The target is the STAS-like domain-containing protein from Pasteurella.

Target sequence: METVKILEILGDSPMARSQAKTIAKILPHQGNIQVDFKDVQIVGQGFADQLFRVFKNEHPNVNLIPINMSEDVEFMVRHVGGI

Starting binder: SKKFEEAEEIAEKLVEELLSQIPPDSIEAHIAALEEAQNKAVELKKEFGLTKEELGDLLDVIAAIFVLHFKANTGDTEKSHQLMEFNFSFVDNL

The two are predicted to dock like this:
Amino acid sequence: METVKILEILGDSPMARSQAKTIAKILPHQGNIQVDFKDVQIVGQGFADQLFRVFKNEHPNVNLIPINMSEDVEFMVRHVGGI
Amino acid sequence: SKKFEEAEEIAEKLVEELLSQIPPDSIEAHIAALEEAQNKAVELKKEFGLTKEELGDLLDVIAAIFVLHFKANTGDTEKSHQLMEFNFSFVDNL
């Protein structure tokens, strides 16, 4: 199972859809993928929507599993339907 | 874009001014100030010719500043999520 560490690639507060597109380019297009939000403070609605809704719709055989979310990150991911 | 960065700088300065003028533990004051900043972002979209996606990104930046400020001063996650919900409503209706 592959893990992507958001802090190391994008820093502690990714906001923009373009940052989610950057992550999408390096993700596998099928299978279970852990998305590690350790030490990420907050994310933008555009970022979360692009990653957890748009990318998932484009690749229906992917299962994104967010881990180590702050309360604020989890609240946003739930809003966009990612969990 | 350079236009987005200019608009973002103006918006961030307004947000800093608004935050300096409100009680740090008032959710109502934070929501009112957030709404003022959201309206400014719409004006900046027109002034700088921003795209709808860029306006969304600008609104996300603005909301994050309010959320982190309120949470830093109060530790109140549940009320900080009320600020996030206020921004969800605005963004979802663009």
């Amino acid at each position: 199972m592959e893990t992507v560490k958001i802090l190391e690639i994008l820093g502690d507060s990714p906001m923009a859809r373009s940052q989610a597109k950057t992550i999408a380019k390096i993700l596998p297009h099928q299978g279970n993928i852990q998305v590690d939000f350790k030490d990420v403070q907050i994310v933008g609605q555009g970022f979360a929507d692009q990653l957890f809704r748009v990318f998932k719709n484009e690749h229906p055989n992917v299962n994104l599993i967010p881990i180590n979310m702050s309360e604020d990150v989890e609240f946003m991911v739930r809003h966009v339907g990612g969990i | 874009s350079k236009k987005f960065e200019e608009a973002e700088e103006i918006a961030e300065k307004l947000v800093e001014e608004l935050l300096s003028q409100i009680p740090p533990d008032s959710i109502e004051a934070h929501i009112a100030a957030l709404e003022e900043a959201q309206n400014k972002a719409v004006e900046l979209k027109k002034e700088f010719g921003l795209t709808k996606e860029e306006l969304g990104d600008l609104l996300d930046v603005i909301a994050a500043i309010f959320v982190l400020h309120f949470k830093a001063n109060t530790g109140d996650t549940e009320k900080s999520h009320q600020l996030m919900e206020f921004n969800f409503s605005f963004v979802d209706n663009l």

All structures and binding outcomes here are computer predictions, not measurements.

## Trial 1

Problem: Suppose we make K71N/T77V/F88W in the binder. Is it worth it?

Solution: Probably not; predicted binding falls sharply. In the starting design, our incumbent, Lys71 forms a salt bridge with target Asp72, Thr77 hydrogen-bonds to target Glu71, and Phe88 rests against target Phe75, Met76 and His79. The swaps may disturb all three sites, but the variant cannot be placed reliably, and no single swap can be blamed.

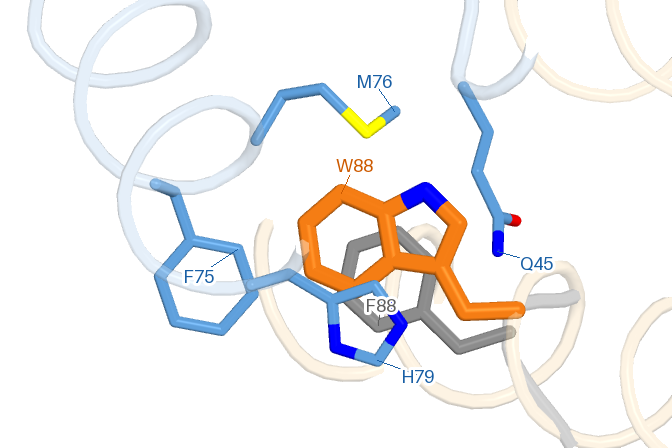
F88W overlaid on the incumbent's pose, with the old side chain gray, the new one orange, and target Gln45, Phe75, Met76 and His79 blue. The close-ups each come from a single predicted structure, whose polar contacts are dashed; the text goes by what most predictions agree on, which may be fewer bonds.

## Trial 2

Problem: Is D60E/A64R/F88L favourable or unfavourable for binding?

Solution: Strongly unfavourable in the model, which finds no convincing complex. The incumbent's Asp60 hydrogen-bonds to the backbone of target Gln45 and Gly46, and its Ala64 sits against target Met15 and Ile42. A longer acid might overshoot that backbone, and arginine might crowd a greasy spot.

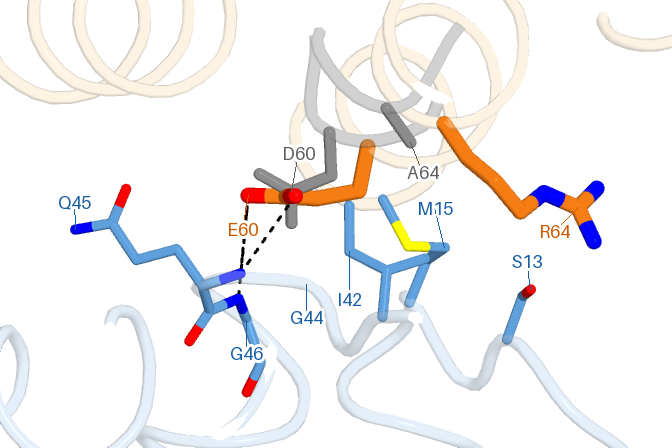
D60E/A64R near target Met15, Ile42, Gln45 and Gly46.

## Trial 3

Problem: What happens to binding in the V91A variant?

Solution: It is predicted to go down. Binder Val91 leans on target Gln45, whereas the shorter alanine makes no lasting contact. Binder Met84 also shifts, and binder Asp92 loses its hydrogen bonds to target Gln45 and His79. Which of these changes matters, if any, is unclear.

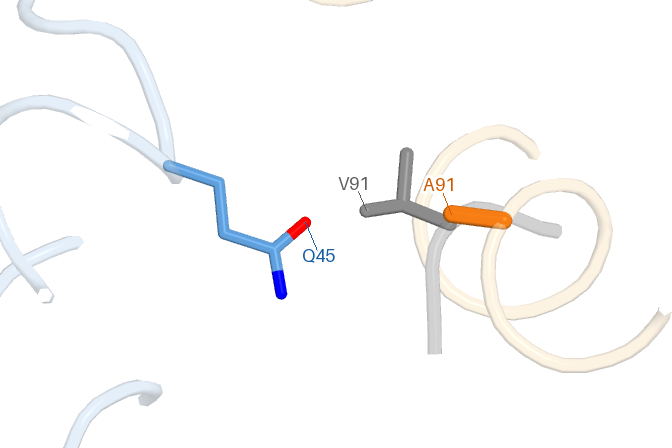
V91A beside target Gln45.

## Trial 4

Problem: In the model, does D60A/F88V/V91I tighten or loosen the complex?

Solution: It loosens the modelled complex greatly. Binder Ile91 still meets target Gln45, but binder Val88 misses target Phe75. Binder Ala60 touches only target Met15 and has no carboxylate to accept backbone hydrogen bonds, a plausible cost that this trial does not isolate.

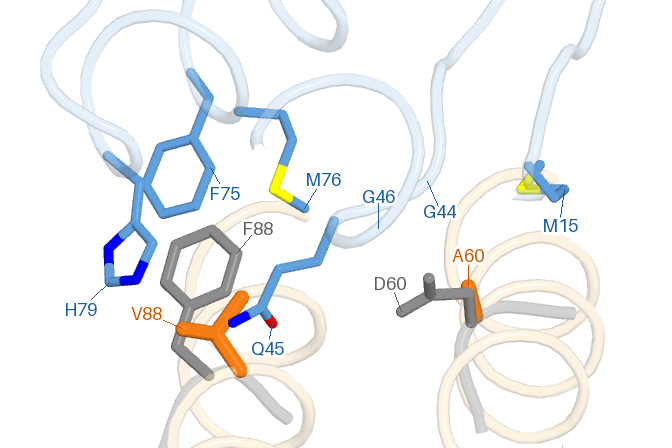
D60A/F88V with target Met15, Gln45, Gly46, Phe75 and His79.

## Trial 5

Problem: Does M84R/F88N/V91T enhance binding to the target?

Solution: No, predicted binding is much reduced, with no dependable pose. The incumbent's Met84 lies on target Phe75 and Met76. All three swaps add polarity, and burying arginine's charge on that hydrophobic patch could be especially costly.

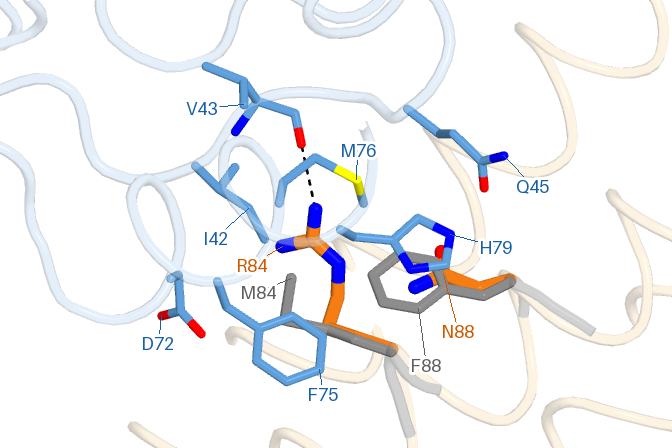
M84R/F88N among target Ile42, Gln45, Phe75, Met76 and His79.

## Trial 6

Problem: Consider F88Y alone. Is it worth making?

Solution: Probably not; a large drop in binding is predicted. Binder Tyr88 keeps the ring's contacts with target Phe75, Met76 and His79, while binder Asp92 loses its hydrogen bond to that histidine. This hardly explains so large a drop; perhaps the added hydroxyl makes the side chain too long.

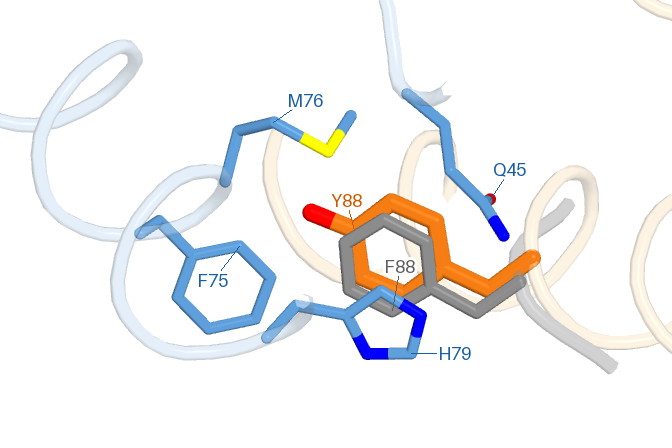
F88Y against target Gln45, Phe75, Met76 and His79.

## Trial 7

Problem: Would you call T77K/H81R/M84Y favourable or unfavourable?

Solution: Very unfavourable, by prediction. Binder Lys77 trades a hydrogen bond for a salt bridge with target Glu71, and binder Tyr84 newly reaches target Ile42. But binder Arg81 lacks histidine's hydrogen bond to target Asp72, and binder Val67, Glu85 and Val91 lose their contacts. Together, the larger side chains may prop the surfaces apart.

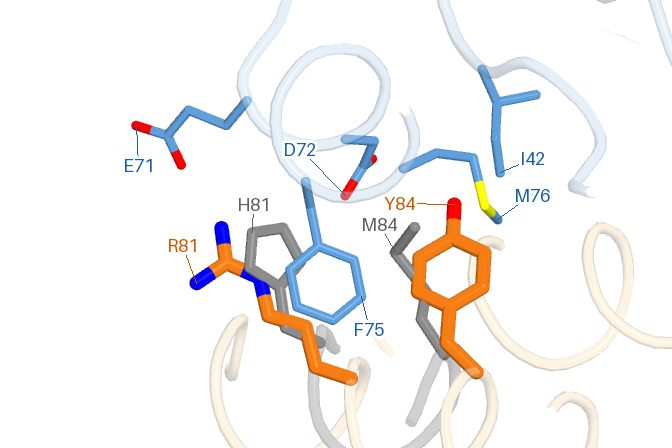
H81R/M84Y with target Ile42, Glu71, Asp72, Phe75 and Met76.

## Trial 8

Problem: What becomes of binding with M84F?

Solution: It is predicted to rise, and this variant becomes the incumbent. Binder Phe84 keeps methionine's contacts with target Phe75 and Met76 and adds target Ile42. A rigid, nonpolar ring probably fills this patch better. The gain comes even though binder Val91 loses its packing and binder Asp92 its hydrogen bonds, so those contacts look dispensable.

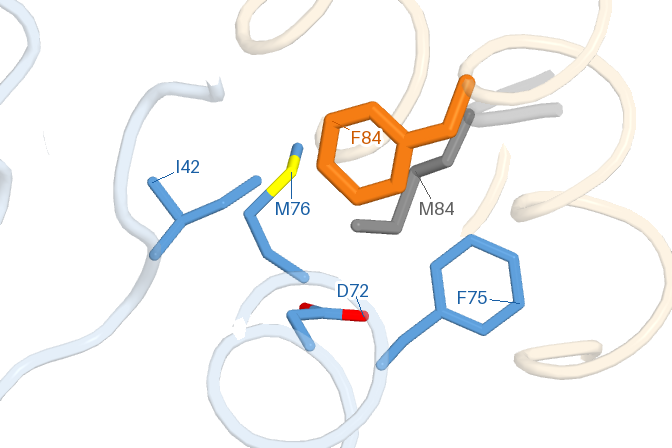
M84F among target Ile42, Asp72, Phe75 and Met76.

## Trial 9

Problem: Does L14F/S80A/D92E tighten or loosen the modelled complex?

Solution: It tightens the modelled complex, and all three swaps are carried forward. None of these binder positions steadily touches the target before or after, so contacts offer no explanation. Alanine and glutamate suit helices better than serine and aspartate, which might steady the binder's fourth helix.

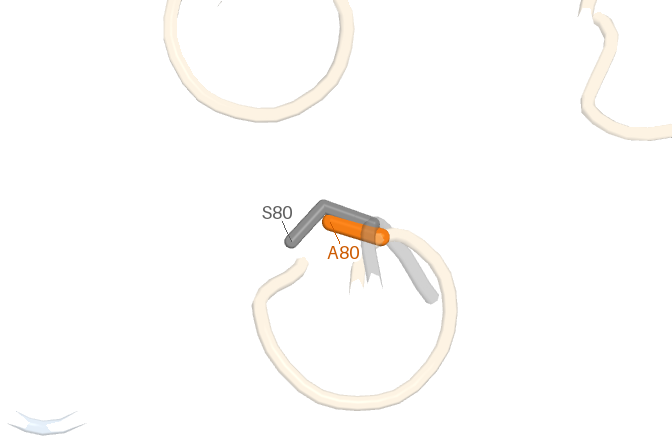
S80A, with no target residue near enough to draw.

## Trial 10

Problem: Does the E12K/I31L/V91Q variant enhance binding?

Solution: Yes, predicted binding improves, giving us a new incumbent. Binder positions 12 and 31, in the first two helices, make no lasting target contact, and binder Gln91 only grazes target Gln45, as valine did. Any benefit seems indirect and cannot be assigned to one swap.

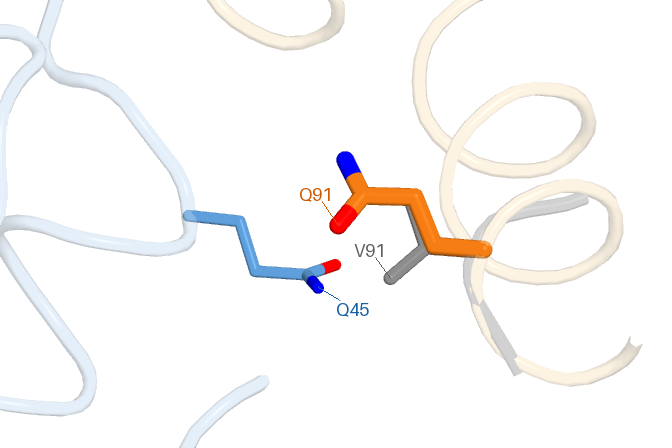
V91Q beside target Gln45.

## Trial 11

Problem: How about D57E/D60T/V61T? Is it worth it?

Solution: Probably not; binding is expected to fall steeply. Binder Glu57 loses aspartate's hydrogen bond to the backbone of target Arg17, and binder Thr60 loses those to target Gln45 and Gly46. Binder Thr61 merely brushes target Met15, where valine packed. This stretch of the third helix seems to need precisely placed carboxylates beside a nonpolar contact.

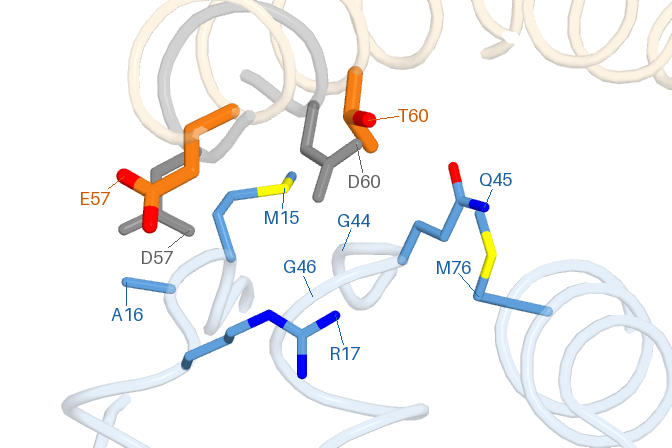
D57E/D60T near target Ala16, Arg17, Gly44, Gln45 and Gly46.

## Trial 12

Problem: Is V61Y/L68H/T77H favourable or unfavourable?

Solution: The prediction is strongly unfavourable. Binder His77 preserves the hydrogen bond to target Glu71, but binder Tyr61 scarcely meets target Met15. The incumbent's Leu68 covers target Gln41 and Ile42, and histidine retains only the latter. Compact aliphatic side chains may fit these two spots better than polar rings.

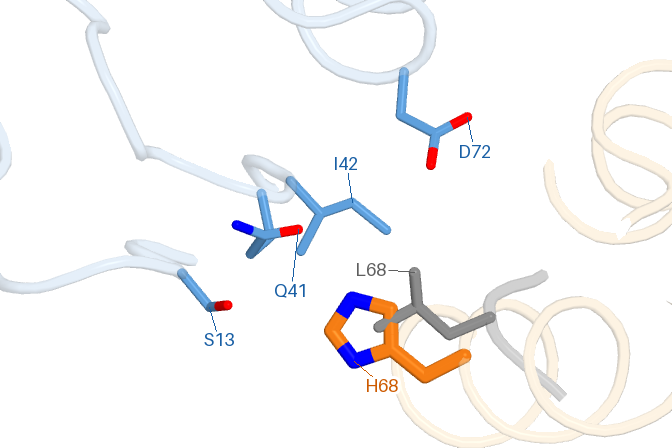
L68H with target Gln41, Ile42 and Asp72.

## Trial 13

Problem: What happens to binding with F84L/E85L/F88W?

Solution: The model says it goes down. Binder Leu85 touches target Phe75 as glutamate did, but binder Leu84 and Leu68 lose contact with target Ile42. Binder Trp88 leaves target Phe75 and Met76 for target Val80. Thinner coverage of the hydrophobic patch is a likely cause.

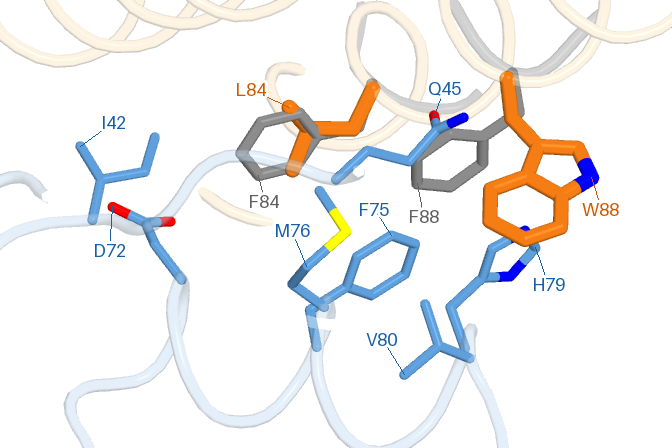
F84L/F88W among target Ile42, Phe75, Met76, His79 and Val80.

## Trial 14

Problem: In the model, does L68F tighten or loosen the complex?

Solution: It loosens the modelled complex. Binder Phe68 keeps leucine's contacts and adds target Asp72. Yet binder Asp57, Ala64 and Val67 lose interactions with target Arg17, Met15 and Ile42, respectively. The bulkier ring apparently gains its contact by displacing the rest of its helix.

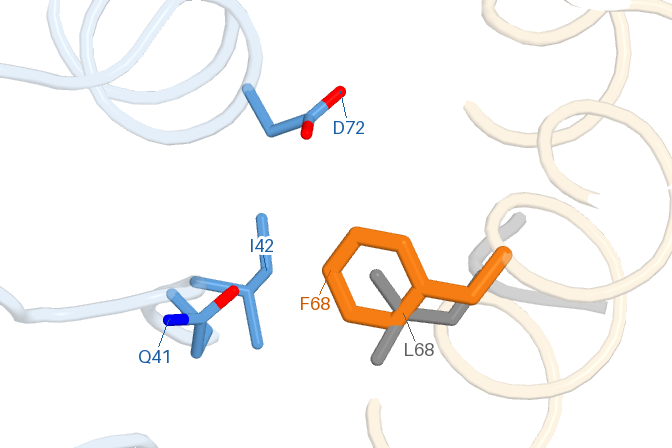
L68F against target Gln41, Ile42 and Asp72.

## Trial 15

Problem: Does F88T enhance binding?

Solution: No, predicted binding is about the same, and the incumbent stays. Binder Thr88 gives up the ring's packing against target Phe75 and Met76 but hydrogen-bonds to target Gln45 and His79. Because the site offers both greasy and polar partners, one kind of interaction can apparently stand in for the other.

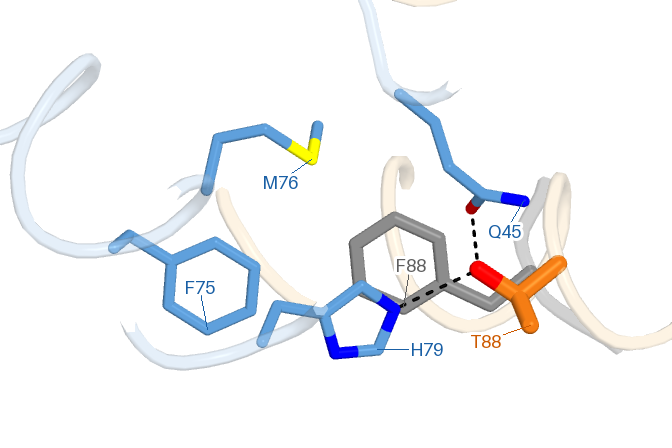
F88T with target Gln45, Phe75, Met76 and His79.

## Trial 16

Problem: Take E53Q/T77A/F88S. Is that worth making?

Solution: Not for binding; little change is expected, so the incumbent remains. Binder Gln53 loses the salt bridge to target Lys21, and binder Ala77 the hydrogen bond to target Glu71. Meanwhile, binder Ser88 hydrogen-bonds to target Gln45 and His79, and binder Lys71 gains a salt bridge with target Glu71. Gains and losses may cancel.

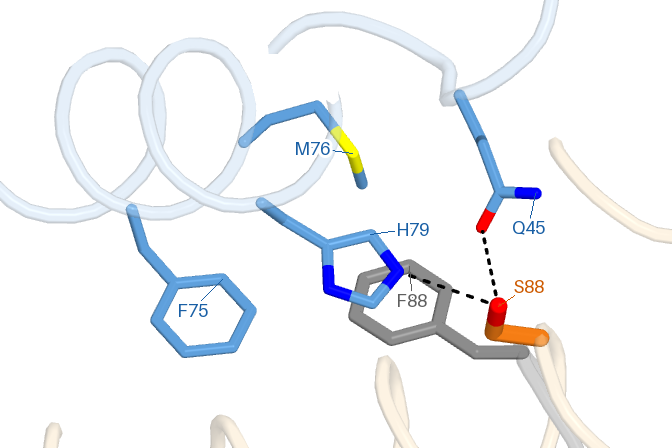
F88S with target Gln45, Phe75, Met76 and His79.

## Trial 17

Problem: Is D60W favourable or unfavourable for binding?

Solution: Highly unfavourable, the model predicts. Binder Trp60 rests on target Gln45 and Met76 but loses aspartate's backbone hydrogen bonds, and binder Glu53, Asp57 and Phe88 also shed interactions. This lone swap suggests that greasy bulk cannot replace a small carboxylate facing backbone amides.

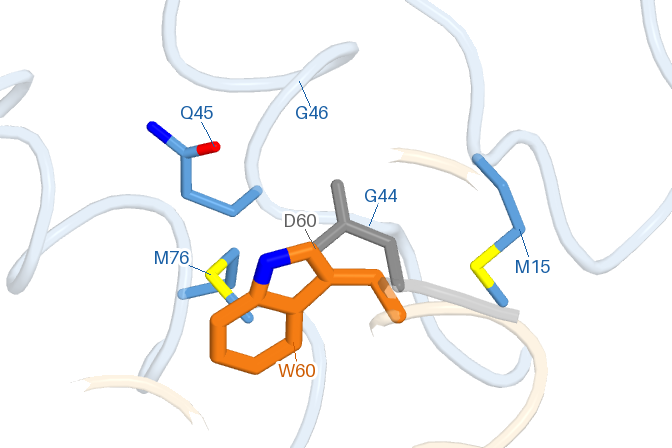
D60W near target Gly44, Gln45, Gly46 and Met76.

## Trial 18

Problem: Where does binding go with K71V/T77V/F88W?

Solution: Far down, by prediction, and no trustworthy complex emerges. Valines cannot reproduce the polar bonds from binder Lys71 and Thr77 to target Asp72 and Glu71. Since trial 16 tolerates losing the threonine, suspicion leans toward the missing lysine or the large tryptophan, though neither is isolated.

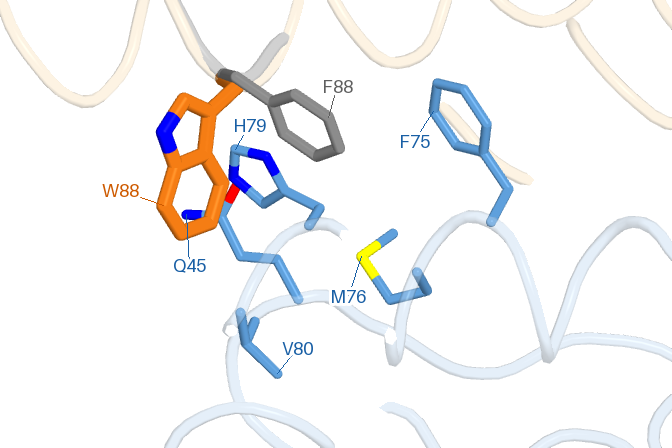
F88W overlaid on the incumbent's pose, near target Gln45, Phe75, Met76, His79 and Val80.

## Trial 19

Problem: Does E53Q/V67F/H81L enhance binding?

Solution: No, computed binding drops greatly, leaving the pose uncertain. The incumbent's Val67 touches target Ile42, and its His81 hydrogen-bonds to target Asp72 while lying against target Phe75. With E53Q tolerated in trial 16, crowding by phenylalanine or loss of the histidine's bond seems the likelier cause.

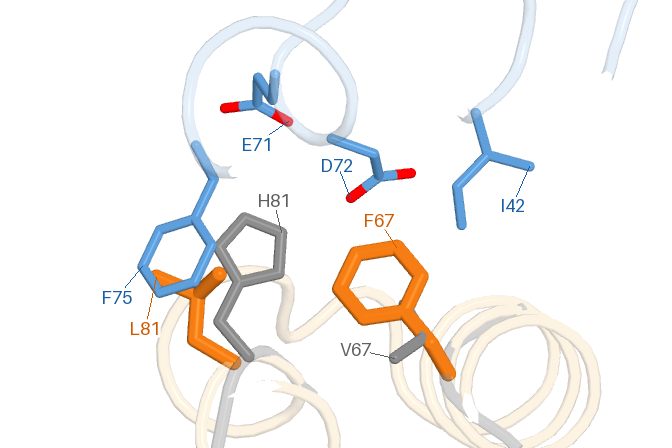
V67F/H81L overlaid on the incumbent's pose, near target Ile42, Glu71, Asp72 and Phe75.

## What the target wants

The best design comes from trial 10. It carries E12K/L14F/I31L/S80A/M84F/V91Q/D92E and is predicted to bind far better than the start, through a confidently modelled interface.

Final binder: SKKFEEAEEIAKKFVEELLSQIPPDSIEAHLAALEEAQNKAVELKKEFGLTKEELGDLLDVIAAIFVLHFKANTGDTEKAHQLFEFNFSFQENL

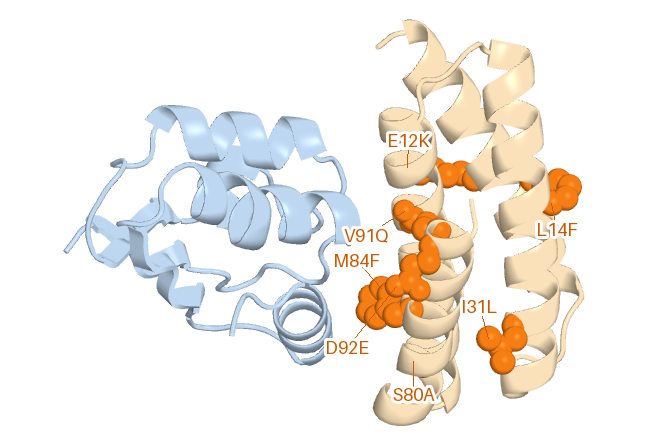
The final complex, with the target pale blue, the binder pale orange and side chains changed from the start as orange spheres.

The predictions favour an interface carried by the binder's third and fourth helices. The clearest single gain is phenylalanine at binder position 84, spanning target Ile42, Phe75 and Met76. They also favour binder Asp60 against the backbone of target Gln45 and Gly46; every variant replacing it fares far worse.

Along target Met15 and Ile42, they favour modest nonpolar side chains at binder positions 61, 64, 67 and 68, though only 68 is tested alone. Combined swaps also suggest keeping binder Asp57 by the backbone of target Arg17, and binder Lys71 and His81 facing target Asp72. Binder position 88 accepts either phenylalanine for packing or a small hydroxyl side chain that bonds to target Gln45 and His79.

In the binder, the predictions argue against tyrosine and probably tryptophan at 88, extra bulk along the third helix's contact face and, more tentatively, a charge at 84. Judge each new contact by what it costs the rest of the interface.